Side-chain replacements in a minibinder against a Kyrpidia topoisomerase

The target was a topoisomerase from Kyrpidia.

Target sequence: MKGIDREEEGFAILVEGKHDRARLRRILPADVMILCTNGIPGHRRLMALQKQVGRRQAVILTDNDPSGRRIRGLLSEVFPDALHVYTKAGYAGVEGTPLDYLERQLEKAGVLGPGWDEERPLGDSSAWGRDGKRR

Starting binder sequence: SPPRKVAEFSVPLGDPDRRMRITFYLEGKRLFAQIHFEGERHSSRETARAIREPNARVRAALAQ

The two are predicted to dock like this:
Amino acid sequence: MKGIDREEEGFAILVEGKHDRARLRRILPADVMILCTNGIPGHRRLMALQKQVGRRQAVILTDNDPSGRRIRGLLSEVFPDALHVYTKAGYAGVEGTPLDYLERQLEKAGVLGPGWDEERPLGDSSAWGRDGKRR
Amino acid sequence: SPPRKVAEFSVPLGDPDRRMRITFYLEGKRLFAQIHFEGERHSSRETARAIREPNARVRAALAQ
Repeated sequence: MKGIDREEEGFAILVEGKHDRARLRRILPADVMILCTNGIPGHRRLMALQKQVGRRQAVILTDNDPSGRRIRGLLSEVFPDALHVYTKAGYAGVEGTPLDYLERQLEKAGVLGPGWDEERPLGDSSAWGRDGKRR
Repeated sequence: SPPRKVAEFSVPLGDPDRRMRITFYLEGKRLFAQIHFEGERHSSRETARAIREPNARVRAALAQ
């Protein structure tokens, strides 16, 4: 299955809802797939997600509340090779987590591609950039 | 239980000046990866491909 479909390679990020996806879409490279469970997924939804992810490396980024932990558990059973990313405690899930914190976690997971800093230059507002007001 | 380091790999990126270091941490049954690029950052697609074999090796070792 080598080289058959290069668009089915890369990362697939699994989040809870469309607002989470919309937020991540603003900071992730276009070739990173983002999929939503839309609540607690049943068998049919899990199978559909598995098909959509394909050969991509799954990354699970759900909320740190009971619902998010339950969803993460179900996804982990379907994607046993999945890698985990967590939101910061004290924030309201992915929606409430500062973008710079999410960006740093995704960078550590290798999801951000080359030239991220070059494509999103912060030189005109370096005080607001990577080391901005959030320490 | 707190996360603990369970493996580390150094993956060459074709160019002798470019390497990717992958550190795996385990918290319960959940595996995390932390990526550090030596030299220019690898594309997200290439990074995902490069993680595949190390990820599989770590999981196989943990299953034993």

Every structure and binding effect described here was computed, and none was measured.

1. The Q34E form of the binder was predicted to grip the target more tightly than the starting design. In the binder's third strand, both the old glutamine and the new glutamate lay against target Lys108, so adding a negative charge beside that lysine probably helped, although no salt bridge appeared. Elsewhere, binder Ser44 gained contact with target Val111, and the charge of binder Arg30 no longer crowded target Arg72. This variant became the baseline.

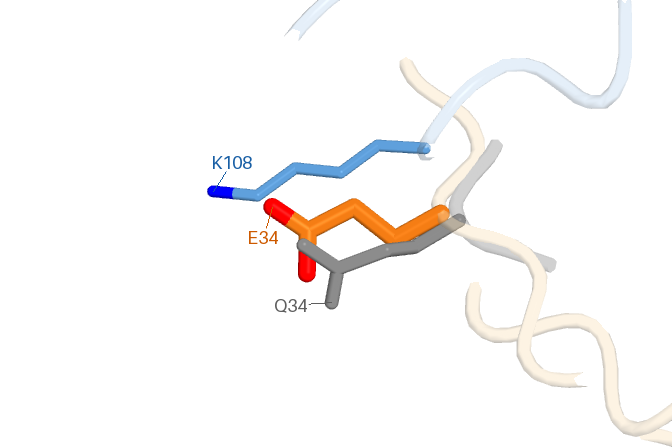
Q34E beside target Lys108, with the old side chain gray, the new one orange and the target blue. The close-ups each come from a single predicted structure, whose polar contacts are dashed; only those that persist from model to model count as bonds in the text.

2. According to the prediction, R52L made the binder far worse at holding the target. Arg52, in the binder's helix, had hydrogen-bonded to the backbone of target Arg55, which a leucine side chain cannot do. That loss was a plausible cause, but the variant could not be placed reliably on the target. Arg52 stayed.

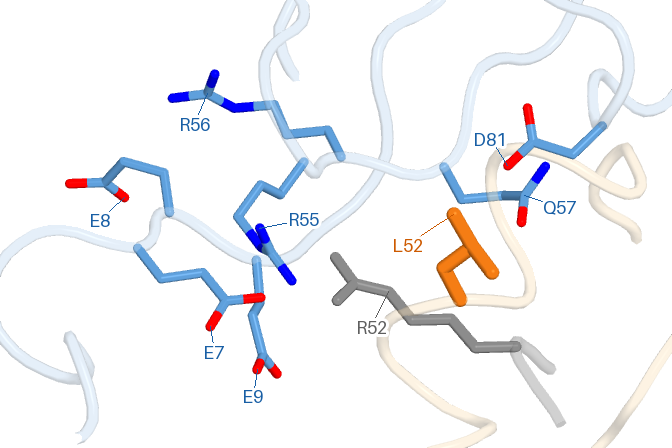
R52L laid onto the baseline pose, near target Glu9, Arg55 and Gln57.

3. Modelled binding under R49Y was severely impaired. Arg49, also in the binder's helix, had formed a salt bridge with Glu9 in a target loop. A neutral tyrosine would forfeit that charge pairing, though no dependable complex emerged to show what it did instead. The baseline stood.

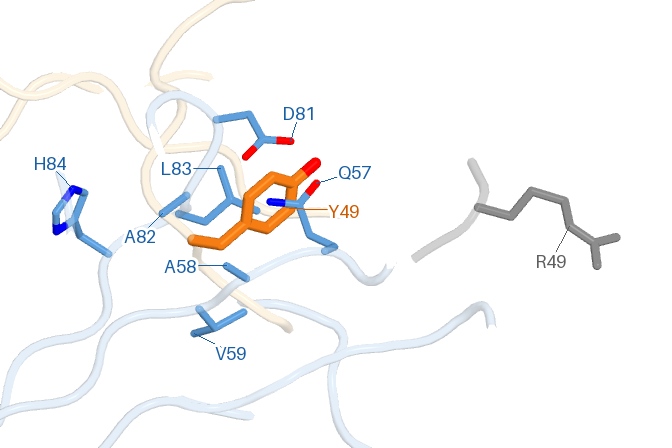
R49Y laid onto the baseline pose, with target Gln57, Asp81, Leu83 and His84.

4. Honestly, the H36Y and S44M double mutant looked like a large step backward in the prediction. His36, in the binder's third strand, had no steady partner, while Ser44 in its helix had touched target Phe11 and Val111 and hydrogen-bonded to target Asp31. Methionine would give up that hydroxyl and might crowd the site, but the bound arrangement was uncertain and neither replacement was tested alone. Both were dropped.

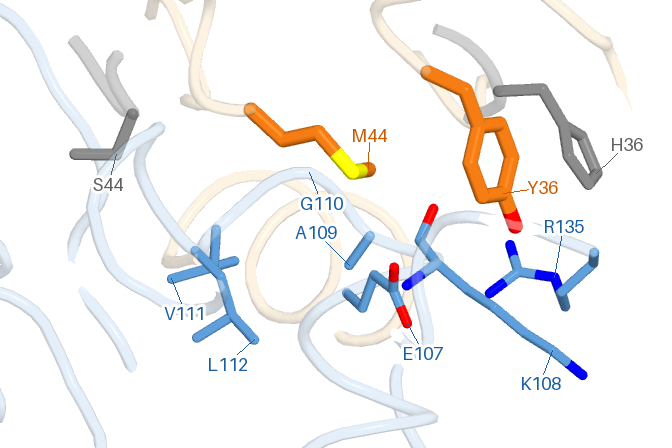
S44M and H36Y laid onto the baseline pose, with target Glu107 through Leu112.

5. For H42A, the computation gave tighter binding to the target. This binder loop position only grazed target Leu112, Gly113 and Pro114, whether histidine or alanine, and binder Ile35 lost a contact with target Gly110. The contacts did not explain the gain. Ala42 joined Glu34 in the baseline.

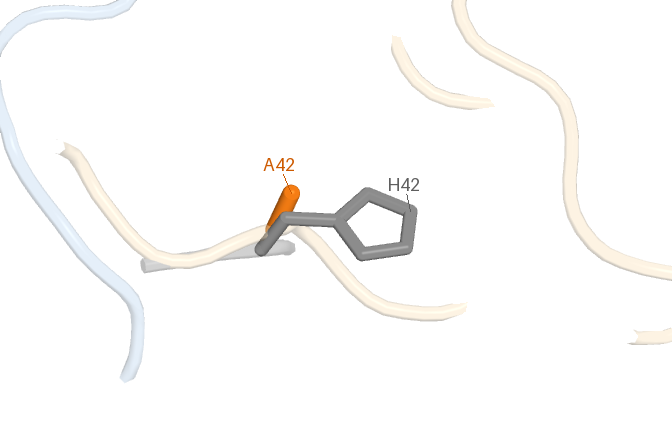
H42A, with no target residue close enough to be drawn.

6. The form carrying I35K and S43D was predicted to grip the target far less tightly. Ile35, in the binder's third strand, had rested on target Ala109 and shared a backbone hydrogen bond with target Lys108. Binder Ser43, in a loop, had merely brushed target Gly113 and Pro114. New charges may have suited these largely nonpolar contacts poorly, but the two effects could not be separated and no trustworthy pose emerged. Neither replacement was kept.

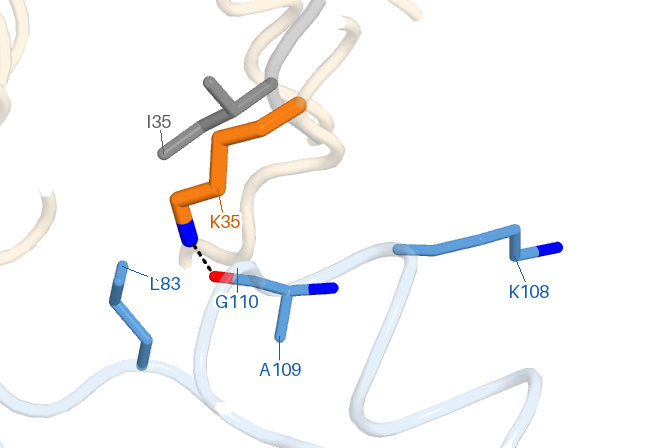
I35K with target Leu83, Lys108, Ala109 and Gly110.

7. According to the prediction, E34D made the binder about as good as before at holding the target. The shorter aspartate still reached from the strand to target Lys108 and kept the negative charge, suggesting that exact length mattered little here. The baseline retained Glu34.

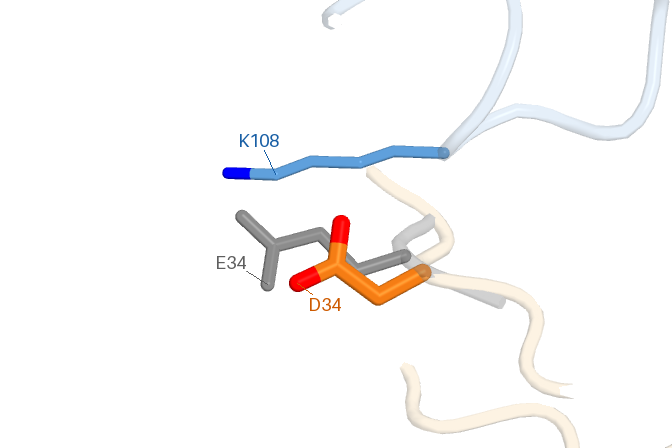
E34D beside target Lys108.

8. Predicted binding under R59N was essentially preserved. Arg59, late in the binder's helix, had hydrogen-bonded to the backbone of target Pro80 and Ala82, whereas asparagine kept only the contact with target Asp81. Binder Leu31 meanwhile met target Leu83, and binder Ser44 left target Val111. Those hydrogen bonds seemed dispensable, but with nothing gained overall, Arg59 remained.

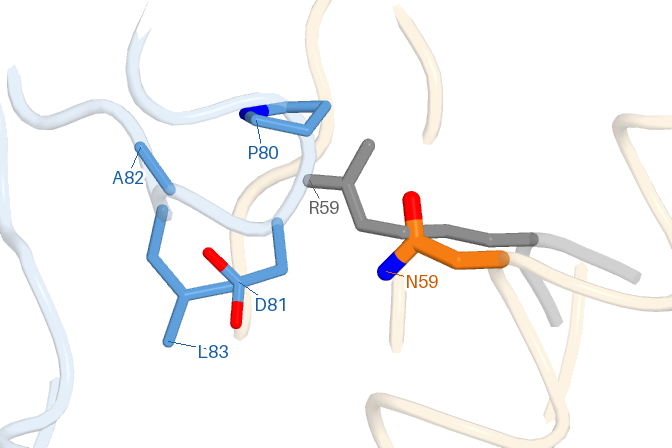
R59N with target Pro80, Asp81, Ala82 and Leu83.

9. The R41M and I51Y double mutant looked, as modelled, like a major setback. From its binder loop, Arg41 had made a salt bridge with target Glu107, hydrogen-bonded to the backbone of Leu112 and lain against Gly113 and Pro114. Ile51, in the binder's helix, had only skimmed target Gln57 and Leu83. Losing the arginine's charge was a likely cost, though the bulky tyrosine could also have contributed, and the variant's placement was unresolved. Both were discarded.

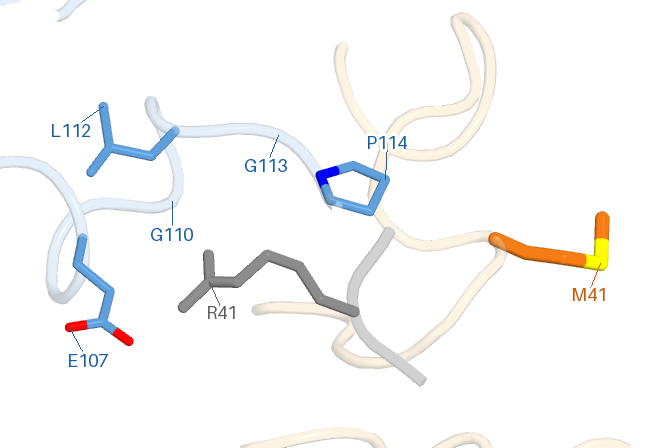
R41M laid onto the baseline pose, near target Glu107, Leu112, Gly113 and Pro114.

10. Computed for E34D with R41F: much weaker binding to the target. Phenylalanine in the binder's loop lost the arginine's salt bridge and hydrogen bond and scarcely reached target Glu107 and Pro114, while binder Asp34 only grazed target Lys108. Since E34D alone had been about neutral, R41F was the likely cause. The baseline was unchanged.

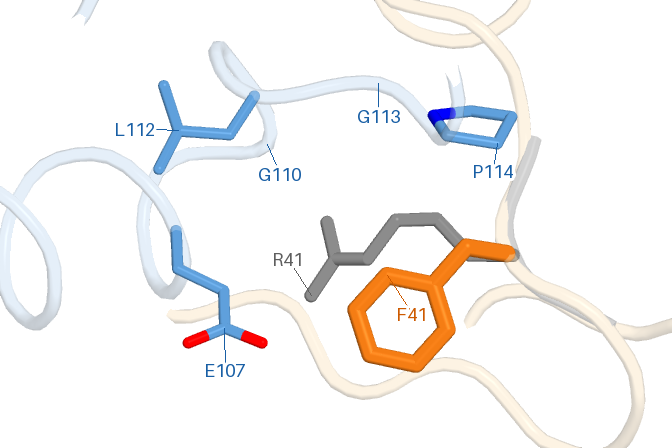
R41F with target Glu107, Leu112, Gly113 and Pro114.

11. The R45Y form was expected to grip the target about as tightly as the baseline. Arg45, in the binder's helix, had touched target Glu9 and formed a salt bridge with target Asp31. Tyrosine lost the bridge but lay against both Glu7 and Glu9 of the target, which perhaps compensated. The replacement was not carried forward.

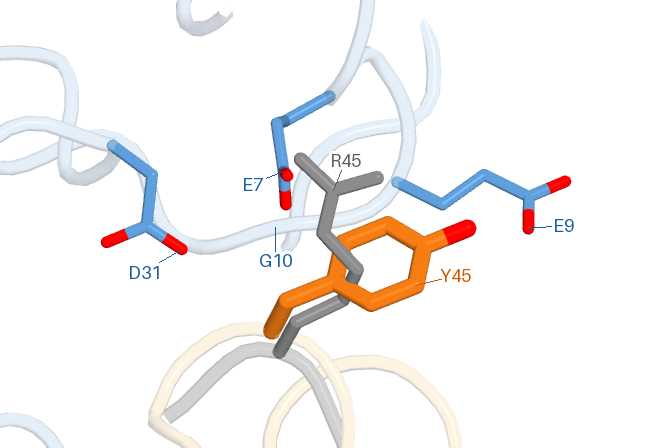
R45Y with target Glu7, Glu9, Gly10 and Asp31.

12. According to the prediction, R30D with S44T made the binder far better at holding the target. In the binder's third strand, Arg30 had lain against target Arg72 and His84. Aspartate kept His84, left the positively charged Arg72, and both touched and hydrogen-bonded to target Tyr86. In the binder's helix, Thr44 preserved serine's hydrogen bond to target Asp31 and its contacts with Phe11 and Val111, and added target Val32, plausibly through its extra methyl group. Binder Phe24 and Leu31 also took over from Ala33 against target Leu83. Either replacement, or both, could have driven the gain, and both entered the baseline.

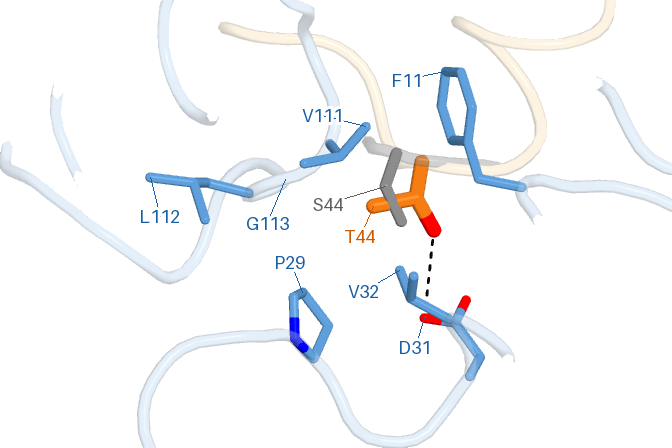
S44T with target Phe11, Asp31, Val32 and Val111.

13. Computed binding under D30I and R41W was badly impaired. Binder Ile30 still touched target His84 and Tyr86 but lost the hydrogen bond, and binder Trp41 still covered target Gly113 and Pro114 but lost the salt bridge to Glu107. The backbone hydrogen bond between binder Leu31 and target His84 also disappeared. Nonpolar contact apparently could not substitute for these polar links, though each replacement's share was unknown. Neither was retained.

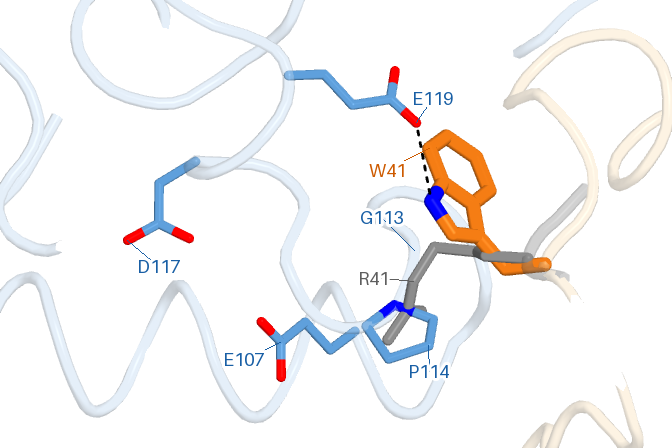
R41W with target Glu107, Gly113 and Pro114.

14. Honestly, the D17F and N55R double mutant looked like a big predicted loss. Binder loop position 17 had no steady target contact before or after. In the binder's helix, Asn55 had hydrogen-bonded to the backbone of target Asp81, and arginine instead formed a salt bridge with that residue and a hydrogen bond to target Gln57. However, the pose shifted, binder Phe24 left target Leu83, and binder Arg52 lost its bond to the target backbone. Those losses may have outweighed the attractive new contacts, though neither replacement could be singled out. The baseline held.

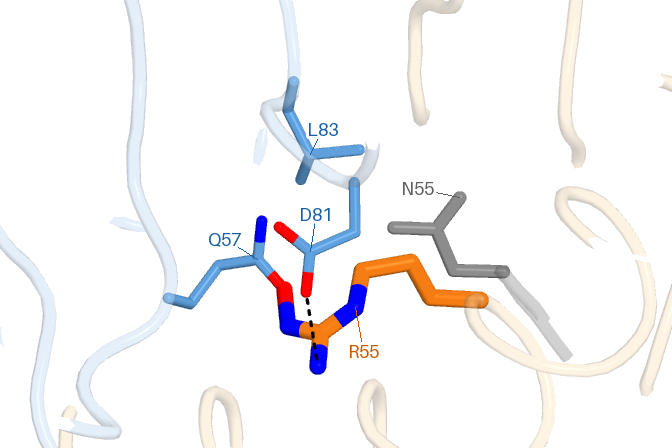
N55R with target Gln57, Asp81 and Leu83.

15. For F24Y, the computation gave much weaker binding. Phe24, in the binder's second strand, had sat against target Leu83, which tyrosine hardly touched. Binder Ala33 regained that leucine, but binder Arg52 and Asn55 lost their hydrogen bonds to the target backbone. The added hydroxyl may have fitted this nonpolar spot poorly and disturbed the helix's seating. Phe24 stayed.

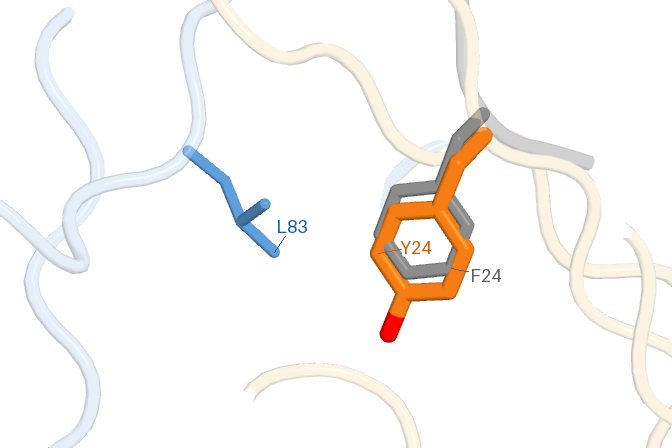
F24Y beside target Leu83.

16. The form carrying E40Y and R45H was predicted to grip the target much less tightly. Binder Glu40, in a loop, had no lasting target contact, while Arg45 in the helix had bonded to the backbone of target Glu9 and paired with target Asp31. Histidine, shorter and mostly neutral, would probably lose those links, yet tyrosine had been tolerated there on an earlier baseline. With two replacements and no reliable pose, the cause remained open, and both were dropped.

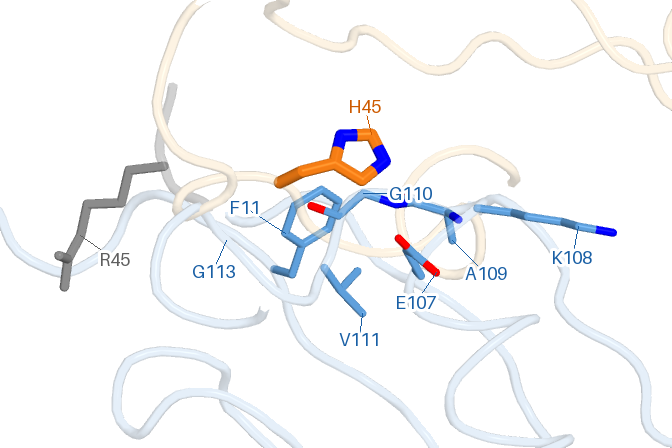
R45H laid onto the baseline pose, with target Phe11 and Glu107 through Val111.

The best design was variant 12, which carried R30D, Q34E, H42A and S44T. Its interface was modelled with confidence, and its predicted binding was far better than that of the start.

Final binder sequence: SPPRKVAEFSVPLGDPDRRMRITFYLEGKDLFAEIHFEGERASTRETARAIREPNARVRAALAQ

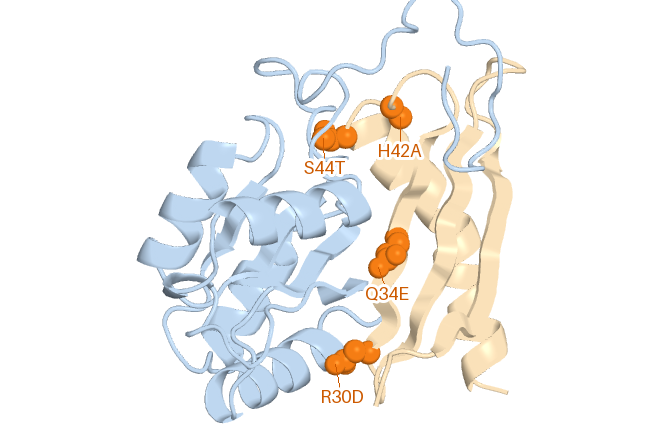
The final complex, with the target pale blue, the binder pale orange and the side chains that differ from the start as orange spheres.

Against this target, the predictions favored a binder strand held by backbone hydrogen bonds from Leu31 and Ile35 to target His84 and Lys108. They favored an acid of either length at binder position 34, beside target Lys108, phenylalanine at 24 against target Leu83, and alanine over histidine at 42. Binder Asp30, bonding to target Tyr86, and Thr44, offering a hydroxyl to target Asp31 amid nonpolar neighbors, were favored as a pair.

The predictions also favored arginine at binder positions 41, 49 and 52, facing target Glu107, Glu9 and the Arg55 backbone respectively, whereas binder position 45 tolerated tyrosine and 59 tolerated asparagine. They argued against uncharged, hydrophobic replacements for those three arginines and against tyrosine at 24. Less certainly, because the evidence came from paired replacements, they disfavored lysine at 35, methionine at 44 and arginine at 55.